Biochemist: The target is IMPL1, a chloroplast phosphatase from Arabidopsis thaliana, and the design is an 85-residue minibinder.

Target sequence: VLSEVSDQTRYPRIGAKTTGTISPAHLLEVVELAAKTGAEVVMEAVNKPRNITYKGLSDLVTDTDKASEAAILEVVKKNFSDHLILGEEGGIIGDSSSDYLWCIDPLDGTTNFAHGYPSFAVSVGVLYRGNPAAASVVEFVGGPMCWNTRTFSATAGGGALCNGQKIHVSKTDAVERALLITGFGYEHDDAWSTNMELFKEFTDVSRGVRRLGAAAVDMCHVALGIAESYWEYRLKPWDMAAGVLIVEEAGGAVTRMDGGKFSVFDRSVLVSNGVLHPKLLERIAPATENLKSKGIDFSLWFKPEDYHTEL

Starting binder: SPELKEKAEELQEQARELMDRATWLDVEGDYEEALELYKEAIELLLQALRLETDPWERRIIEMRIEIYMQRAERLKELIEEEAEQ

Co-folded model of the target and the binder:
């Protein structure tokens, strides 16, 4: 049984209207297999002894990221040889005219992974004509001596699942009872400073704001209903593509931080349980408009020239 | 052996084709036929697993089996819900 989509009259849906010529279950199988395959690489790495040198630990992080990516891409290419991959510089990898573009984060939360802090994931999303069509995130939980995973997934219009079970955002209807999540980039620019002020303000009015360090995980927690919202400036498509679909299919709302219609190619995102979205925007949207008045534009930053979209 | 690896890959492709058909039936509400195709796909993957000796490749097949089994269990639930109406 699939969940119903959110009310379109309030916030436009961001998921694809169809999975195209590939059936929803087929696309979901491959996206889940890809994410789980990358996660097997990561799981093998987290079970290695942590008594290696600092240089050895840095190499472990880099090697794990690359091996996870290779494993994910092998699954994608074996199943869909003509599908396109979004590269690090925002260009297209592949030379076909396919409507399918994969946005892959082979290790979301690398600092957390390096420390053994249990908030990191493998995130795999696939777009159809620019809109999320299927997604899977494999989250690492438990921590040292107790590592485990759980798998989030969704197809556009098919609802959101965790380990095969239907999930839904929370029904919390007041910010003072909300648990919120945000993230910060490493550069201390105007967007960073603005978000530090939002962090301070929301700490005063909510049950707390977490800064956990893994965007895909944060969005999955909103979809699961254990947190009410997540926002962040300056994310990249692979940070967001899977998580946003999972939130929407769990009945949540997804917008840019200015309240506008979200695209995976934008540089800001606000996800929530939906009910709180307008209240969150009361503080977030003006702050974001102020950044725009300073010349910081978050819209369609990563839209590739050679990929067909309906955006 | 190269011959066994090629046969294991062929079985996996056959399972994917059955899954494609099963999802078509699922969309149309033919849950019992869809479930039977999922069961057949799982059997093909079990045969592929018996042929594969590389530990990494075996794990991949196991994950695919897990995915199909989750789908089959969901279909069983839907069939039971229909029967109760």
């Amino acid at each position: 049984v699939l969940s119903e989509v959110s009310d379109q009259t309030r916030y436009p849906r961001i998921g694809a209207k169809t999975t195209g010529t590939i059936s929803p279950a087929h696309l979901l199988e491959v996206v889940e297999l890809a994410a789980k395959t990358g996660a097997e690489v990561v799981m093998e790495a987290v079970n290695k002894p942590r008594n290696i040198t600092y240089k050895g630990l840095s190499d472990l992080v880099t090697d794990t990221d690359k091996a996870s990516e290779a494993a994910i891409l092998e699954v994608v290419k074996k199943n869909f040889s003509d599908h396109l991959i979004l590269g690090e510089e925002g260009g297209i990898i592949g030379d076909s005219s396919s409507d399918y573009l994969w946005c892959i984060d082979p290790l979301d939360g690398t600092t957390n992974f390096a420390h053994g802090y249990p908030s990191f994931a493998v995130s795999v999303g696939v777009l159809y004509r620019g809109n999320p069509a299927a997604a899977s995130v494999v989250e690492f939980v438990g921590g040292p001596m107790c590592w485990n995973t759980r798998t989030f997934s969704a197809t556009a219009g098919g609802g959101a699942l965790c380990n095969g079970q239907k999930i839904h955002v929370s029904k919390t209807d007041a910010v003072e009872r909300a648990l919120l999540i945000t993230g910060f980039g490493y550069e201390h620019d105007d967007a960073w400073s603005t978000n530090m002020e939002l962090f301070k303000e929301f700490t005063d009015v909510s049950r707390g704001v977490r800064r956990l360090g893994a965007a895909a995980v944060d969005m999955c927690h909103v979809a699961l209903g254990i947190a009410e919202s997540y926002w962040e400036y300056r994310l990249k498509p692979w940070d967001m593509a899977a998580g946003v679909l999972i939130v929407e299919e769990a009945g949540g709302a997804v917008t840019r931080m200015d309240g506008g219609k979200f695209s995976v190619f934008d540089r800001s995102v606000l996800v929530s349980n939906g009910v709180l979205h307008p209240k969150l925007l009361e503080r977030i949207a003006p702050a974001t408009e102020n950044l725009k008045s300073k010349g910081i534009d978050f819209s369609l930053w990563f839209k590739p020239e050679d990929y067909h979209t309906e955006l | 052996s190269p011959e066994l690896k090629e046969k294991a890959e062929e079985l996996q492709e056959q399972a994917r084709e059955l899954m494609d058909r099963a999802t078509w039936l699922d969309v149309e509400g033919d849950y019992e036929e869809a479930l039977e195709l999922y069961k057949e796909a799982i059997e093909l993957l079990l045969q592929a697993l018996r042929l594969e000796t590389d530990p990494w490749e075996r794990r991949i097949i196991e994950m695919r089996i897990e995915i199909y089994m989750q789908r089959a269990e969901r279909l069983k639930e839907l069939i039971e819900e229909e029967a109760e109406q």

Where do they meet?

Structural biologist: Binder helices 1 and 3 lie against a mostly helical site, where the target's nonpolar A25 and L33 sit among the charged E29, K36 and E40. The structures, and every binding outcome drawn from them, are computed rather than measured.

Biochemist: Each step is compared with the parent, the best design so far. What does M19E do in helix 1?

Structural biologist: M19 has no consistent contact with the target. Predicted binding is greatly reduced, and the binder can no longer be placed reliably. The contacts don't explain this, though a new charge may be costly near the interface.

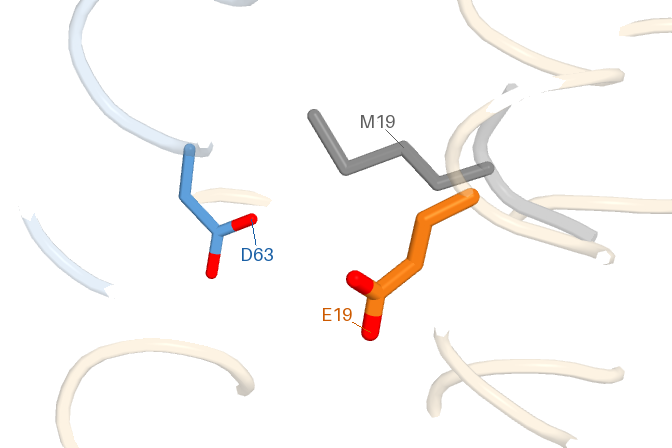
M19E near target D63, with the old binder overlaid on the new pose, the old side chain gray, the new one orange and target residues blue. In every panel, a dashed line is a polar contact in that particular model; some don't hold up in repeat predictions, and the text doesn't count them.

Biochemist: And M63W, in helix 3?

Structural biologist: M63 rests against target K36, T37 and E40. The edit sharply reduces predicted binding and leaves no dependable pose. A rigid indole is probably too bulky for this spot.

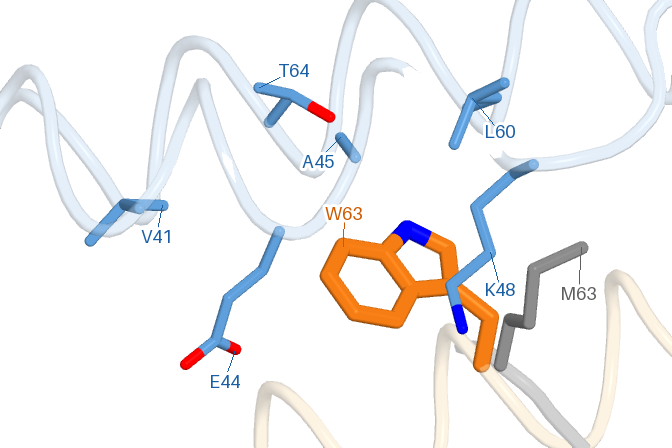
M63W with target V41, E44, A45, K48, L60 and T64, the old binder overlaid on the new pose.

Biochemist: What about W56R in the same helix?

Structural biologist: W56 lies against target T37 and E40. Predicted binding is reduced. The binder docks differently, with R56 meeting target P49 and N51, so the charge may favor a poorer arrangement.

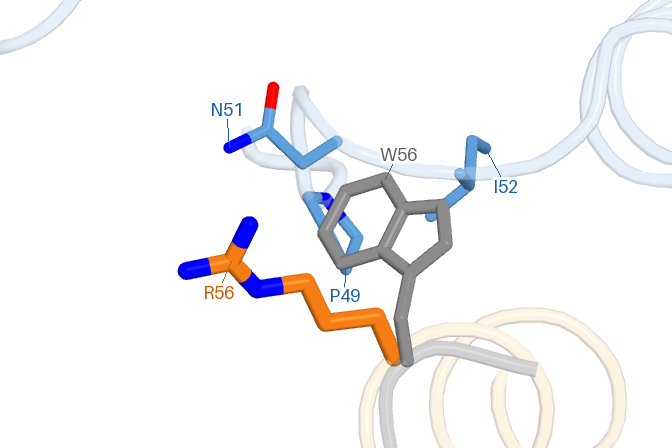
W56R with target P49, N51 and I52, the old binder overlaid on the new pose.

Biochemist: How does D20E fare in helix 1?

Structural biologist: D20 only grazes target S23 and H26. Predicted binding improves slightly, making this the parent. E20 settles against H26, presumably through its extra methylene, while binder R16 loses its hydrogen bond and packing there. That trade may limit the gain.

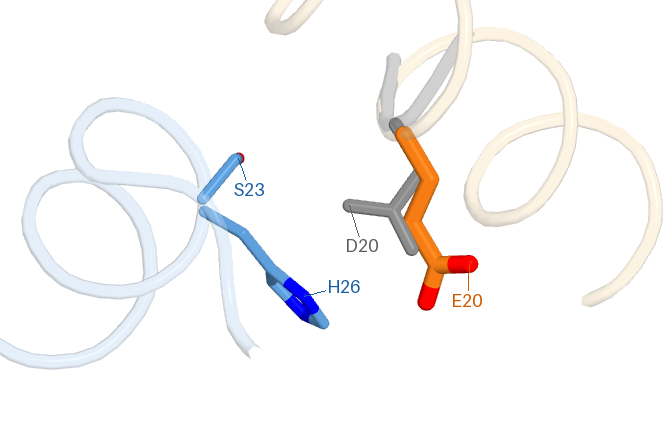
D20E with target S23 and H26.

Biochemist: One turn along, what does T23L do?

Structural biologist: Binder T23 hydrogen-bonds to target S23 and touches A25. This step reduces predicted binding. Leucine keeps the A25 contact, but the pose shifts and the hydrogen bond goes, apparently without enough in return.

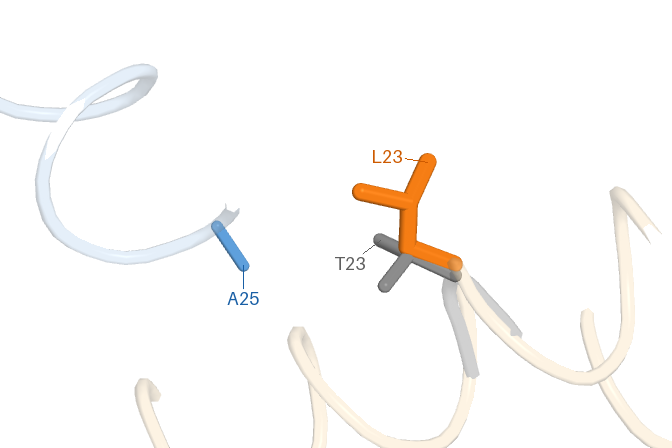
T23L with target A25, the old binder overlaid on the new pose.

Biochemist: What happens with W56G?

Structural biologist: It removes the ring lying on target T37 and E40. Predicted binding is about unchanged, and the parent stays. The binder adopts another pose, with G56 just brushing target P49 and I52. Tryptophan thus seems dispensable, though the changed poses complicate comparison with arginine.

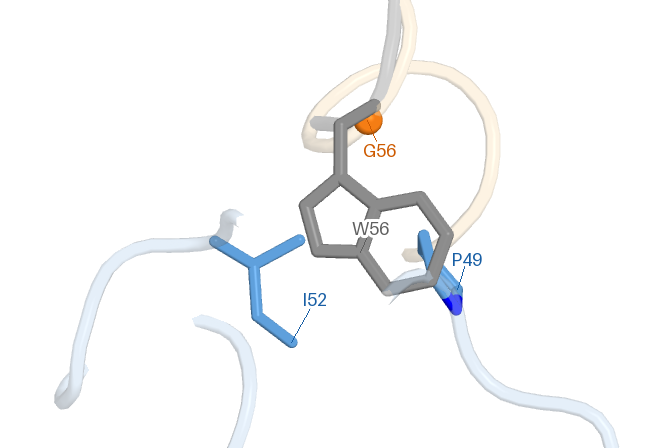
W56G with target P49 and I52, the old binder overlaid on the new pose.

Biochemist: And T23Y?

Structural biologist: The parent's threonine still contacts target S23 and A25. Predicted binding is greatly improved, and the edit is kept. Y23 lies against target A25 and L28 and hydrogen-bonds to T155, on a strand. As the pose shifts, binder R16, M19 and E20 gain contacts with target H26, A25 and S23, respectively. Leucine brought those too, so the advantage probably comes from tyrosine's ring and far-reaching hydroxyl.

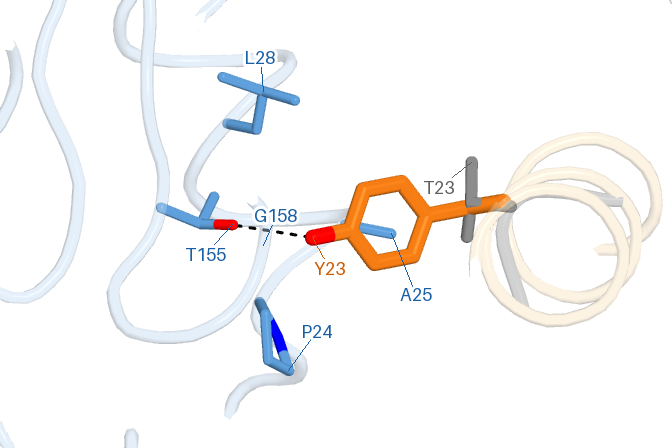
T23Y with target P24, A25, L28, T155 and G158, the old binder overlaid on the new pose.

Biochemist: What does Y23Q do to that parent?

Structural biologist: It replaces the side chain spanning target A25, L28 and T155. There is a large reduction in predicted binding. Q23 retains only A25, suggesting that a flexible polar group cannot stand in for the phenol.

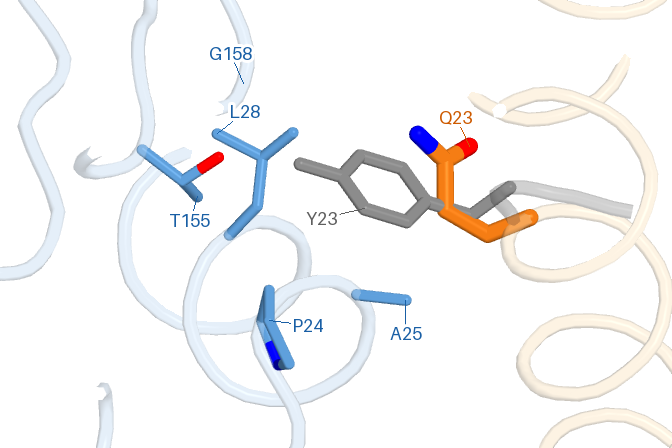
Y23Q with target P24, A25, L28, T155 and G158.

Biochemist: Farther along helix 1, what about V27R?

Structural biologist: V27 has no regular partner on the target. The edit improves predicted binding and joins the parent. R27 hydrogen-bonds to the backbone of target G157, probably because arginine can reach a loop that valine cannot. Binder Y23 also gains contact with target P24, and binder I67 with L33.

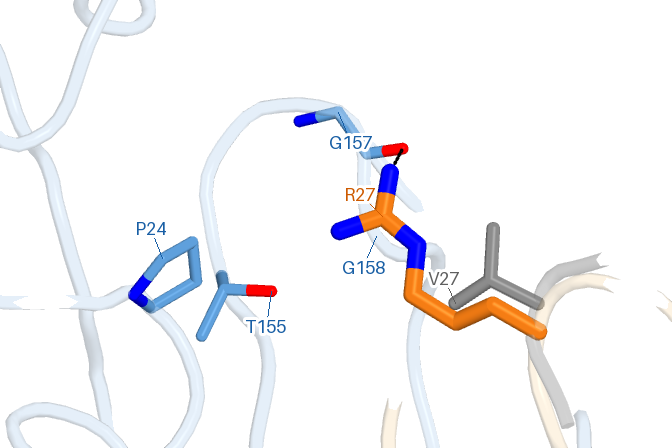
V27R with target P24, T155, G157 and G158.

Biochemist: In helix 3, how does I60F fare?

Structural biologist: I60 makes only glancing contact with target L33, T37 and V75. Predicted binding is reduced. F60 presses against L33, V75 and K78, but binder M63 loses target L33 and E40, and binder R27 switches from G157 to G158. The ring may disturb more than it contributes.

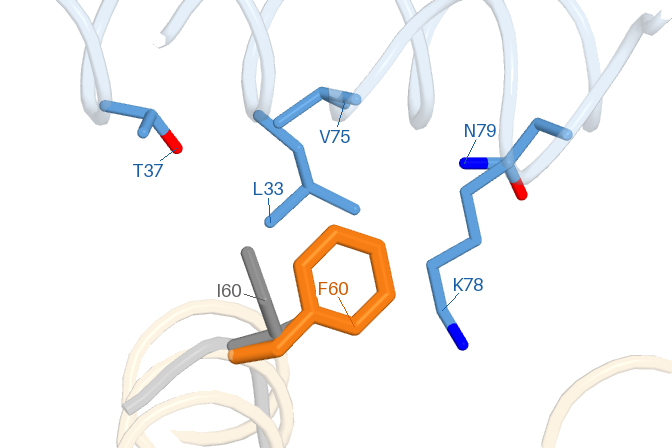
I60F with target L33, T37, V75, K78 and N79.

Biochemist: And I60Y?

Structural biologist: Starting from the same loosely fitting isoleucine, predicted binding is slightly improved, and this becomes the parent. Y60 sits against target L33 and K78 and hydrogen-bonds to N79, while binder W56 gains a hydrogen bond to target E74. Since phenylalanine lacks only the hydroxyl, that group likely makes a ring worthwhile on this partly polar patch.

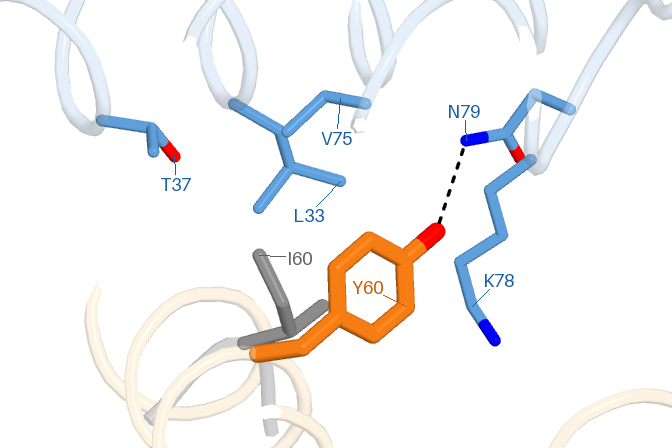
I60Y with target L33, T37, V75, K78 and N79.

Biochemist: What comes of R64Q?

Structural biologist: R64, in helix 3, forms a salt bridge with target E29 and leans on L33. Glutamine reduces predicted binding. It still touches L33 and hydrogen-bonds to E29, which points to the missing positive charge.

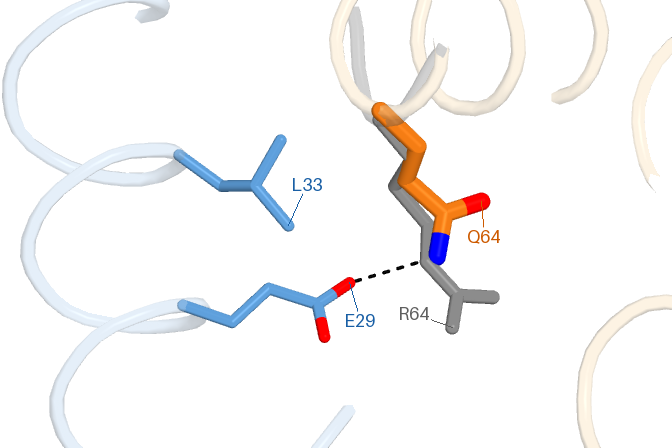
R64Q with target E29 and L33.

Biochemist: What about R16Y in helix 1?

Structural biologist: R16 rests on target H26. Predicted binding is essentially unchanged, so arginine stays. Y16 hydrogen-bonds to H26 and lies against both H26 and E29, but losses elsewhere, including binder W56's bond to target E74, may offset that.

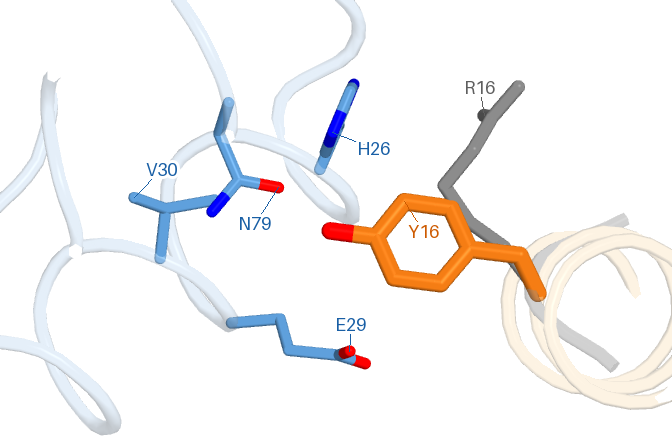
R16Y with target H26, E29, V30 and N79.

Biochemist: And M63A?

Structural biologist: In this parent, M63 touches target L33, K36, T37 and E40. The step leaves predicted binding about unchanged and is not carried forward. A63 merely skims L33. Taken with the earlier tryptophan, this suggests that avoiding bulk here matters more than filling space.

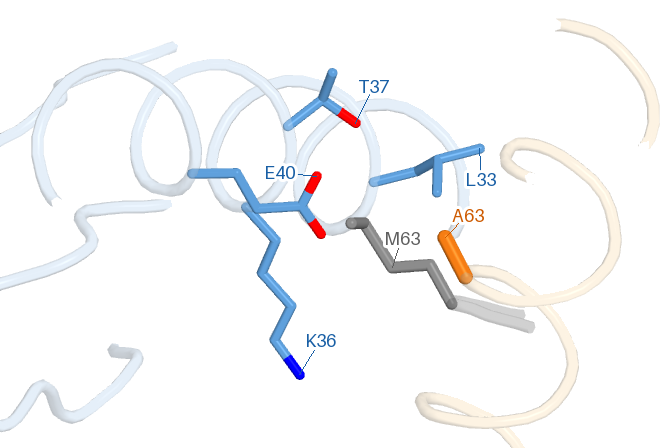
M63A with target L33, K36, T37 and E40.

Biochemist: Which design ranks highest overall?

Structural biologist: The one carrying D20E, T23Y, V27R and I60Y. Its predicted binding is greatly improved over the start, and its interface is modelled with confidence.

Final binder: SPELKEKAEELQEQARELMERAYWLDREGDYEEALELYKEAIELLLQALRLETDPWERRYIEMRIEIYMQRAERLKELIEEEAEQ

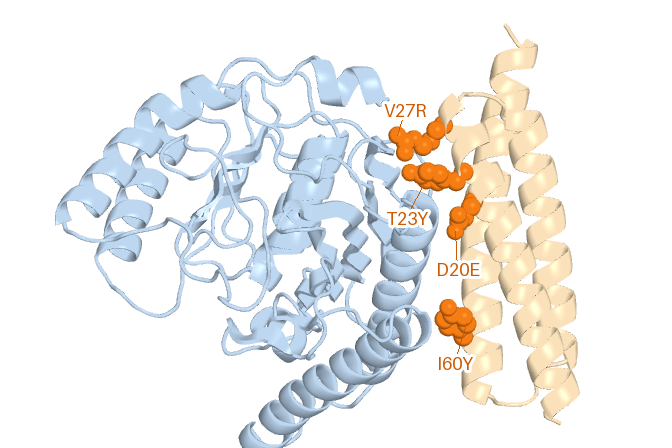
The final complex, with the target pale blue, the binder pale orange and side chains that differ from the start as orange spheres.

Biochemist: So what does this target want from a binder?

Structural biologist: On helix 1, the predictions favor tyrosine at 23 above all, covering target A25 and reaching T155. They also favor arginine at 27 for the target's G157 backbone and, slightly, glutamate at 20. On helix 3, they favor a positive charge at 64 facing target E29 and, slightly, tyrosine at 60 reaching N79. Binder I67 and Y68 also line the interface, but were never varied.

They disfavor glutamate at 19, leucine or glutamine at 23, arginine at 56, phenylalanine at 60, tryptophan at 63 and glutamine at 64. Extra contact alone is not enough: the clearest predicted gains come from side chains that reach a polar partner while keeping the surrounding packing largely intact.